# Recognizing a Loop Phenylalanine on a Conjugal Transfer Protein

A phenylalanine sits in a loop of the target, a conjugal transfer protein, where both chains of an antibody Fv meet it. Nearby lie a hydrophobic stretch and several basic side chains.

Target: MNTKIRSRTSFPRVLEENLYQAYQEGKRSVDFLLLFPVSEQERDQIILQVKSYSVVLDAKWRFGTVLFTAYIRH

Starting antibody: VH: EVQLVESGGSVVQPGRALRLSCAASGIISSGSAIYWVRQAPGKGLEWLGVIWFDNDKKYYADSVKGRFTISRDNSKNTLYLQMNSLRIEDTAVYYCAKFSYPEDDDSRPTDVWGQGTTVTVSS VL: QSVLTQPRSVSGSPGQSVTISCTGTSSNIGDLNLVSWYQQHPGKAPKFMIYDDDVRASGVPDRFSGSKSGNTASLIISGLQAEDEADYYCSSIDDDNNLVFGGGTQLTVL

Predicted structure:
């Protein structure tokens, strides 16, 4: 399951909605590509936030922004 | 708004090197990238490489990897494309362009292009 | 050959609509790929028209719109005007962080 997130202000809601949808669909993981600037500090904070929902997150830089992979535990 | 001006294009022989400049008229913000694109006569656009200002990461097209290098000089607000081992197929108009992600919901992405500088590689 | 496939030319009459297609693969025109559209008039630098499939760049008229379905992106130009006569390029960021271009489409307004 793959999601692009265009807005910093909608990011927390879109993240939660997609994690919940992926869990309901029995998906093993979700990829989130952020389409706004992210500092190293912001990336680390986002990783911690996503980990509070379920899962070990893998994160990498992609084209000047961040791609996150969240694993869904069932 | 930032403006970009390319310079340094000339006529050179195969195997030679040439450095292009991309001078910016203002501050390039975080979340921005400068990239180089070329267009051979009568042909389409070809991306060459990019530098991201957030983390100074550089990426190159396979066609120029190992031959072309992007660098910047913040004191001059200028980016460079160093082109080594030039080939006849490198003949093109070379553009630099700036891309910025939107910062907030009311912003739209921006893309600013220079006028181009011409490189001719010929015997 | 270009990585992304565009028709070589399209045409339309003033006031009509045209669609320019851009076809790739799941690795360059899929869910996580950013498709953009550029307009280029003769002798000029390309102008950024569409970002991230369907977002108009600043200053681009509402008659330009973008969409993506499957592995095909589309630029739709409604209410054609003479100044729309230009070359149009699609591009995408592929799964390997490369920026790839289509071969370009020449739009003629008859």
């Amino acid at each position: 399951m793959n999601t692009k997130i265009r807005s910093r202000t909608s990011f927390p809601r879109v993240l939660e909605e997609n994690l919940y949808q992926a869990y309901q669909e029995g998906k093993r993981s979700v990829d989130f590509l952020l389409l706004f600037p992210v500092s190293e500090q912001e990336r680390d904070q986002i990783i911690l936030q996503v980990k509070s929902y379920s899962v070990v997150l893998d994160a990498k830089w992609r084209f000047g922004t961040v791609l996150f992979t969240a694993y869904i535990r069932h | 708004e930032v403006q970009l001006v390319e310079s340094g294009g000339s006529v050179v022989q195969p195997g030679r090197a040439l450095r292009l400049s991309c001078a910016a008229s203002g501050i390039i913000s975080s979340g921005s990238a400068i990239y180089w694109v070329r267009q051979a006569p009568g042909k389409g656009l070809e991306w060459l490489g990019v530098i991201w200002f957030d983390n100074d990461k550089k990426y190159y097209a396979d066609s120029v990897k190992g031959r072309f290098t992007i660098s910047r000089d913040n004191s001059k607000n200028t980016l460079y494309l160093q082109m080594n081992s030039l080939r006849i197929e490198d003949t093109a108009v070379y553009y630099c362009a700036k891309f910025s992600y939107p910062e907030d919901d009311d912003s739209r992405p921006t893309d600013v292009w220079g006028q181009g500088t011409t490189v001719t590689v010929s015997s | 050959q270009s990585v992304l496939t565009q028709p070589r030319s399209v045409s339309g009459s003033p006031g009509q609509s045209v669609t320019i297609s851009c076809t790739g693969t799941s690795s360059n025109i899929g869910d996580l790929n950013l498709v953009s559209w550029y307009q280029q008039h003769p002798g000029k630098a390309p102008k950024f028209m569409i970002y991230d499939d369907d977002v108009r760049a600043s200053g681009v008229p509402d008659r330009f719109s973008g969409s993506k379905s499957g592995n095909t992106a589309s630029l739709i130009i409604s209410g054609l005007q003479a100044e729309d006569e230009a070359d149009y390029y699609c591009s995408s960021i592929d799964d390997d962080n490369n920026l790839v271009f289509g071969g370009g489409t020449q739009l003629t307004v008859l």

Structures and outcomes alike are computed: a prediction, rather than an assay, decides each verdict. Each mutant is built on and compared with the baseline, the best design so far. Numbering is sequential along each chain and follows no antibody scheme.

## Light-chain L34I and N97D

This pair comes out ahead in the prediction and becomes the baseline. In CDR-L1, Ile34 keeps leucine's contact with target Leu35 and also reaches target Leu33. In CDR-L3, Asn97 rests against target Arg62 and Phe63, whereas aspartate forms a salt bridge with the arginine and a hydrogen bond to the Phe63 backbone. Either broader packing or charge pairing could explain the gain.

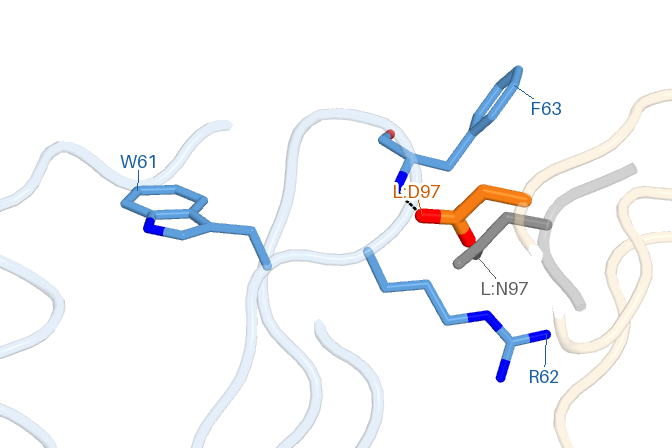
Light-chain N97D beside target Trp61, Arg62 and Phe63, with the old side chain gray, the new one orange and target residues blue. Each close-up shows one of several predicted models, with close polar atoms joined by dashes; only those that persist from model to model count as bonds in the text.

## Heavy-chain G31I, light-chain N33Y and D94E

The predicted effect is strongly negative. In the baseline, light-chain Asn33 and Asp94 use their backbones to hydrogen-bond with target Lys4 and Arg62, respectively, while heavy-chain Gly31 grazes target Pro37. Larger side chains might distort these loops, but the mutant cannot be placed reliably, so the cause stays open.

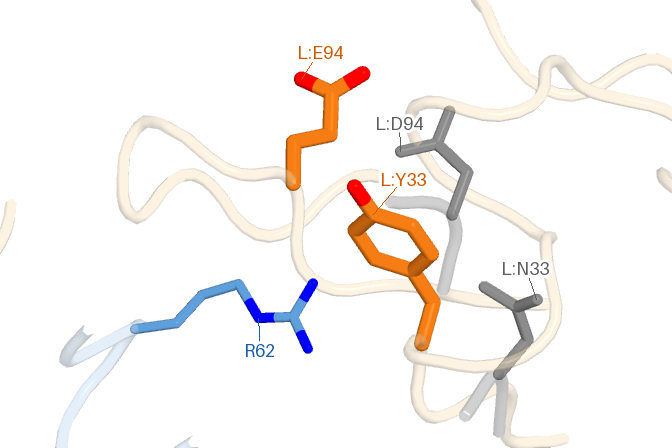
Light-chain N33Y and D94E, shown with target Arg62.

## Heavy-chain P102V, light-chain D52E and V55E

This mutant underperforms badly in silico and has no dependable docked structure. Light-chain Asp52 normally pairs with target Lys4 and Arg6, and light-chain Val55 lies against Arg6. Glutamate preserves Asp52's charge but may be too long for that arrangement. Heavy-chain Pro102 only brushes the target, though its ring may shape CDR-H3.

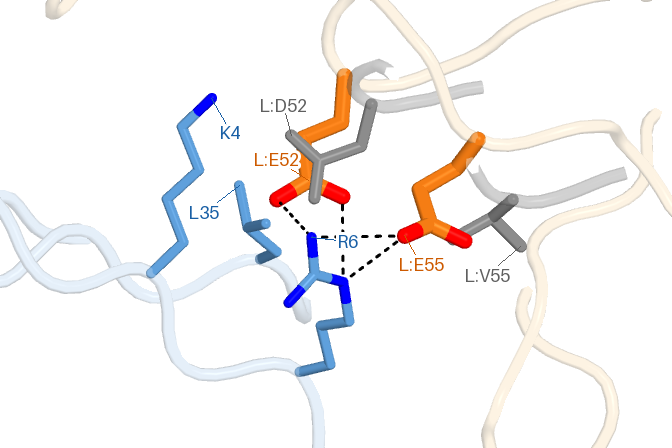
Light-chain D52E and V55E with target Lys4, Arg6 and Leu35.

## Light-chain D53N and D95L

Together these mutations are predicted to be very harmful. Light-chain Asp53 pairs with target Lys4, and Asp95 with target Arg62; their neutral replacements lose those salt bridges. The antibody shifts, and heavy-chain Trp52 leaves target Phe63 and Gly64. The charge pairs plausibly help set its orientation.

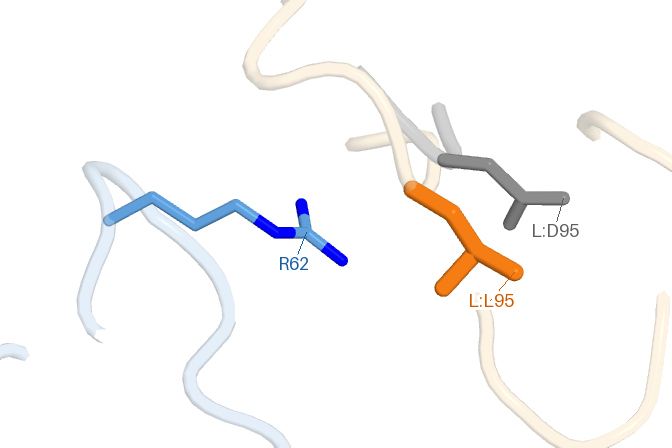
Light-chain D95L and target Arg62, with the old binder superimposed on the new pose.

## Heavy-chain W52F

W52F outperforms the baseline in silico and is carried forward. The smaller CDR-H2 ring retains tryptophan's contacts with target Phe63 and Gly64 and adds Pro37. Heavy-chain Tyr35, Trp47 and Val50 also close in on Phe63. A snugger pocket apparently outweighs the hydrogen bonds that CDR-H3 loses to target Thr9 and the Phe63 backbone.

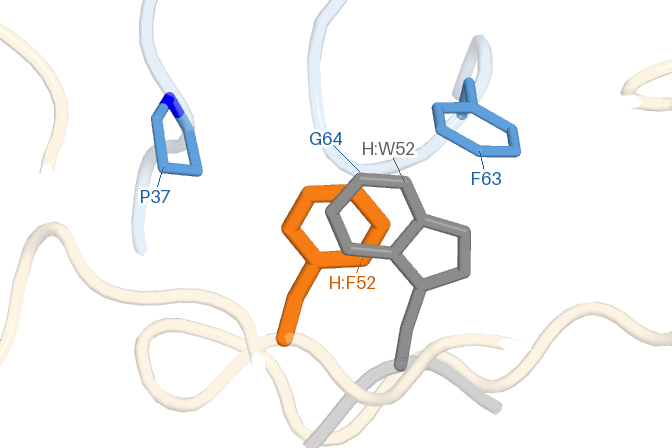
Heavy-chain W52F with target Pro37, Phe63 and Gly64.

## Heavy-chain K57R

K57R is predicted to be harmless but no improvement, so lysine stays. Both long, basic side chains lie against target Trp61, which suggests they serve equally in CDR-H2. Light-chain Asp94 loses its backbone hydrogen bond to target Arg62 without evident cost.

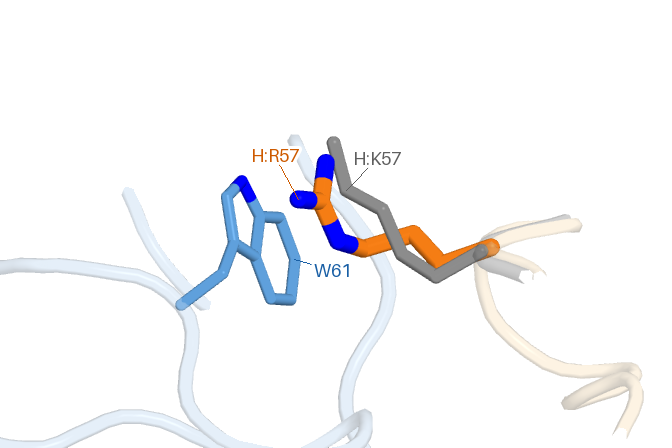
Heavy-chain K57R beside target Trp61.

## Heavy-chain D105P and light-chain D54S

The pair comes out far behind in the prediction. Heavy-chain Asp105 ordinarily hydrogen-bonds to target Ser7 and pairs with target Arg13, while light-chain Asp54 pairs with target Arg6. Removing acids from this basic surface is a likely cause, and proline may also strain CDR-H3. No trustworthy mutant complex emerges to check either idea.

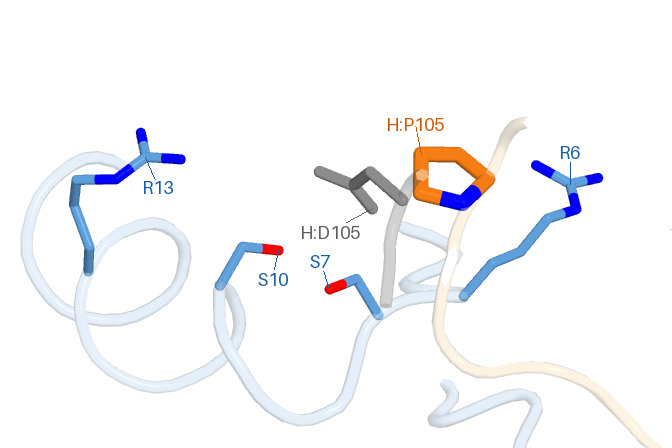
Heavy-chain D105P with target Arg6, Ser7, Ser10 and Arg13.

## Heavy-chain F52I and light-chain L32T

These mutations have a large negative predicted effect and leave the binding geometry uncertain. Isoleucine removes the flat ring facing target Pro37, Phe63 and Gly64. Threonine shortens a side chain that rests on target Asn2 and Asp31. Either β-branched replacement may fit poorly.

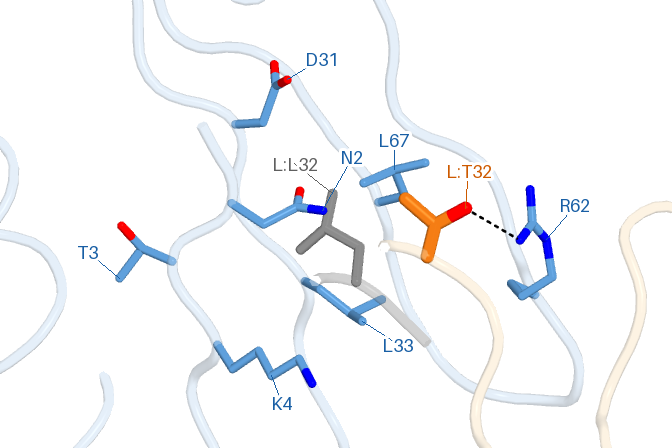
Light-chain L32T amid target residues including Asn2, Asp31 and Arg62.

## Heavy-chain F52Y and light-chain L99M

In silico, this mutant underperforms by a wide margin, which the contacts do not readily explain. Heavy-chain Tyr52 keeps phenylalanine's packing and adds a hydrogen bond to the target Phe63 backbone, while light-chain Met99 touches Phe63 as leucine does. Only the contact between heavy-chain Asp54 and target Pro37 disappears. An extra hydrogen bond does not guarantee a better design.

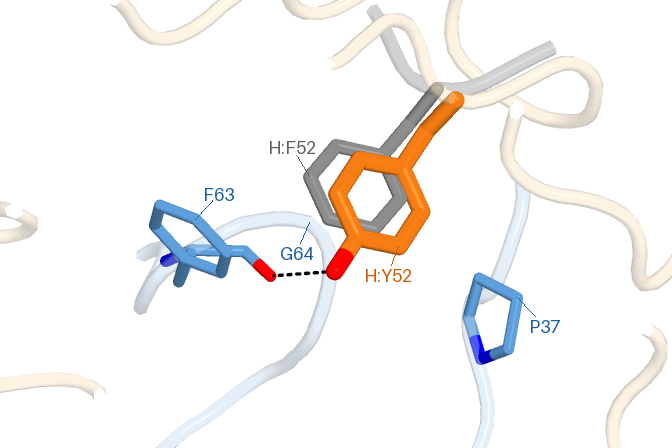
Heavy-chain F52Y with target Pro37, Phe63 and Gly64.

## Light-chain D31E and I93F

The prediction puts this pair behind the baseline. Light-chain Glu31 keeps aspartate's hydrogen bond to target Asn2 but loses the packing there and a backbone hydrogen bond to target Lys4. Light-chain Phe93 adds target Arg62 to isoleucine's contact with Phe63, yet light-chain Leu99 and Ile34 lose target Phe63 and Leu33, respectively. The added bulk may displace its neighbors.

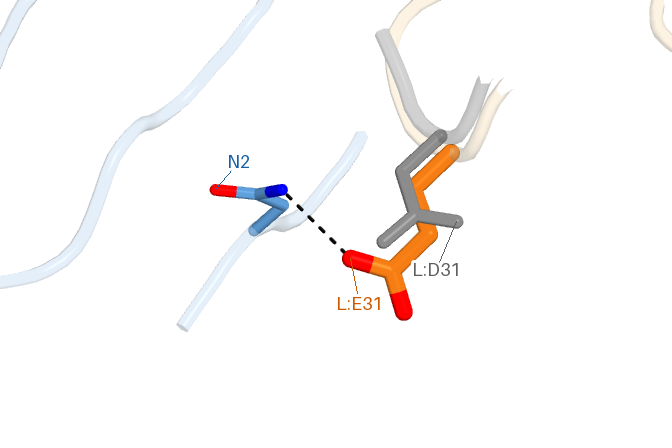
Light-chain D31E beside target Asn2.

## Heavy-chain E103Y

E103Y comes out about level in the prediction and is not kept. This CDR-H3 position gives up a salt bridge with target Arg8 for packing against Arg8 and Thr9, plus a main-chain hydrogen bond with Arg8. The exchange appears even.

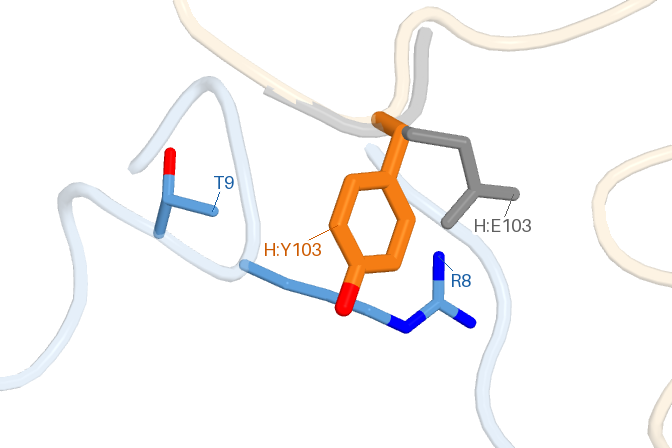
Heavy-chain E103Y with target Arg8 and Thr9.

## Heavy-chain K57Y, light-chain L32N and D97N

The combination is predicted to be severely harmful. Heavy-chain Tyr57 still meets target Trp61, but reverting light-chain Asp97 removes its salt bridge with target Arg62. Light-chain Asn32 trades leucine's packing against target Asn2 and Asp31 for a hydrogen bond to Asn2, and its CDR-L1 neighbors lose their backbone bonds to target Lys4. These light-chain losses seem the likelier cause, though neither mutation is tested alone.

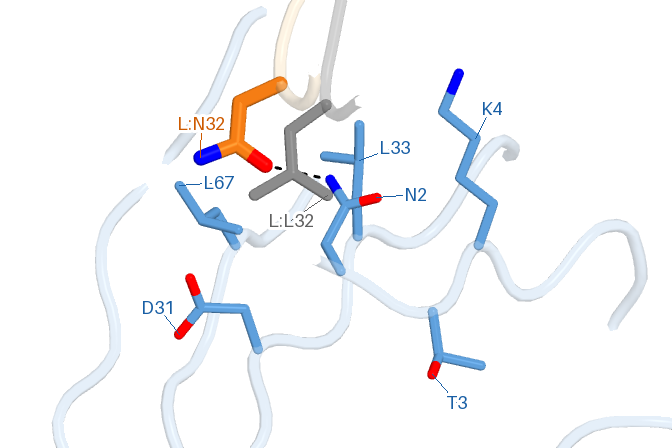
Light-chain L32N amid target residues including Asn2, Lys4 and Asp31.

## Heavy-chain F52N

On its own, F52N falls far behind in the prediction. Asparagine abandons target Pro37, Phe63 and Gly64 and touches Trp61 instead. Heavy-chain Tyr35 also leaves Phe63, and heavy-chain Asn55 loses its hydrogen bonds to the target backbone at Val38 and Gly64. A small polar residue apparently cannot support this pocket as an aromatic ring does.

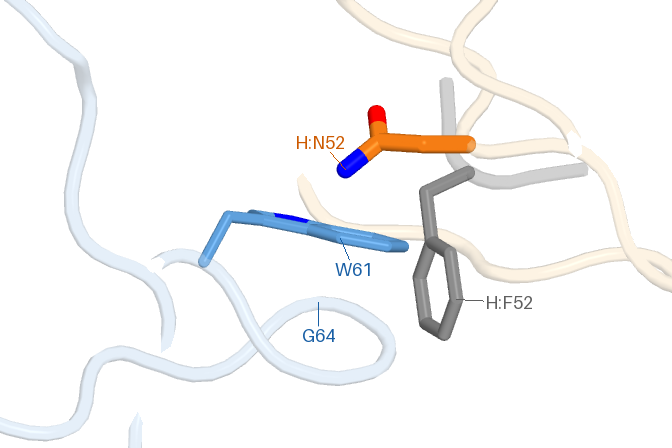
Heavy-chain F52N with target Trp61 and Gly64, the old binder superimposed on the new pose.

## Heavy-chain G31N, D54A and Y101F

The predicted effect is positive, and all three mutations enter the baseline. Their partners are unchanged: heavy-chain Asn31 skims target Pro37, Ala54 lies against target Pro37 and Val38, and Phe101 stays on Pro37. Heavy-chain Phe52 even loses its contact with that proline. Shedding a charge and a hydroxyl beside a nonpolar patch may help, but no single mutation can take the credit.

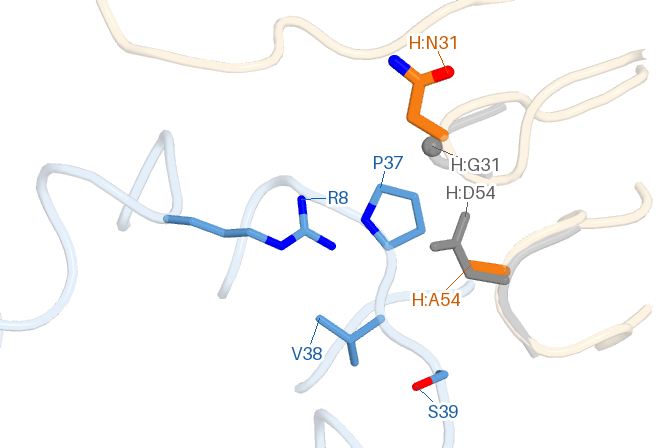
Heavy-chain D54A and G31N with target Arg8, Pro37, Val38 and Ser39.

## Heavy-chain N31F

N31F underperforms in silico, so asparagine remains. Instead of skimming target Pro37, this CDR-H1 position now leans on target Arg8. Heavy-chain Phe101 and light-chain Asp52 gain packing against target Phe36 and Lys4, respectively, while light-chain Asp31 loses target Asn2. These changes offer no clear reason for the decline.

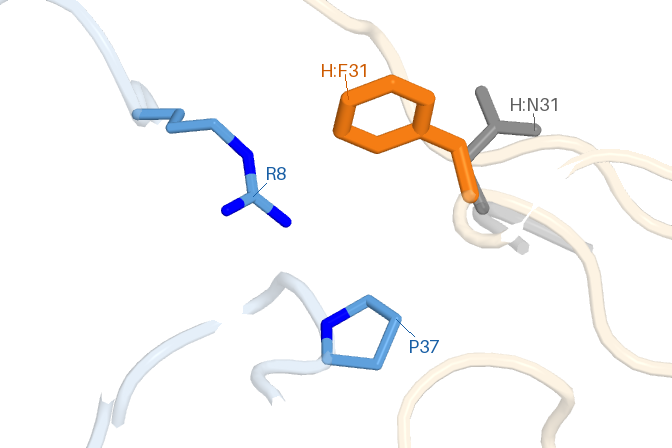
Heavy-chain N31F with target Arg8 and Pro37.

## The resulting antibody

The best design combines heavy-chain G31N, W52F, D54A and Y101F with light-chain L34I and N97D. It comes out far ahead of the starting antibody in the prediction, with a confidently modelled interface.

Final antibody: VH: EVQLVESGGSVVQPGRALRLSCAASGIISSNSAIYWVRQAPGKGLEWLGVIFFANDKKYYADSVKGRFTISRDNSKNTLYLQMNSLRIEDTAVYYCAKFSFPEDDDSRPTDVWGQGTTVTVSS VL: QSVLTQPRSVSGSPGQSVTISCTGTSSNIGDLNIVSWYQQHPGKAPKFMIYDDDVRASGVPDRFSGSKSGNTASLIISGLQAEDEADYYCSSIDDDDNLVFGGGTQLTVL

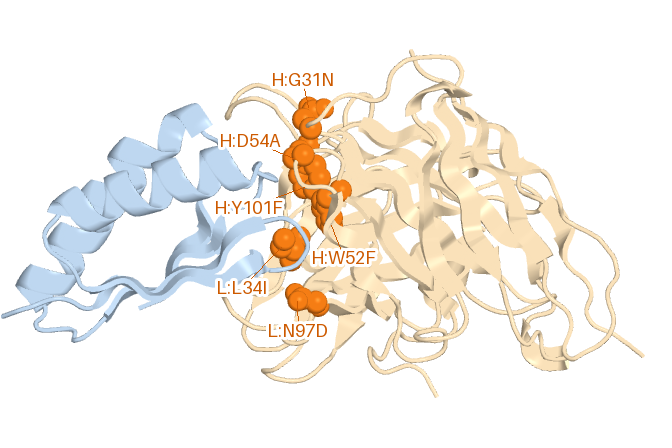
The whole final complex, with the target pale blue, the binder pale orange and side chains that differ from the start as orange spheres.

## What the target wants

The predictions favor a hydrophobic pocket around target Phe63, lined by heavy-chain Tyr35, Trp47, Val50, Phe52 and Tyr59 and light-chain Ile93 and Leu99. The clearest preference is at heavy-chain position 52, where phenylalanine beats tryptophan and asparagine does far worse.

Combined mutations suggest the rest. The predictions favor aspartates at light-chain 52, 53 and 54 facing target Lys4 and Arg6, at light-chain 95 and 97 beside target Arg62, and at heavy-chain 105 near target Ser7. They also favor nonpolar side chains at light-chain 32 and 34, against target Asn2, Asp31, Leu33 and Leu35, and at heavy-chain 54 and 101, against target Pro37. Heavy-chain 57 tolerates arginine, and heavy-chain 103 tolerates tyrosine.

The changes to avoid, on this computed evidence, are neutralizing the light-chain acids, removing the ring at heavy-chain 52, and adding a bulky hydrophobe at heavy-chain 31. Even conservative enlargements around target Phe63 warrant caution.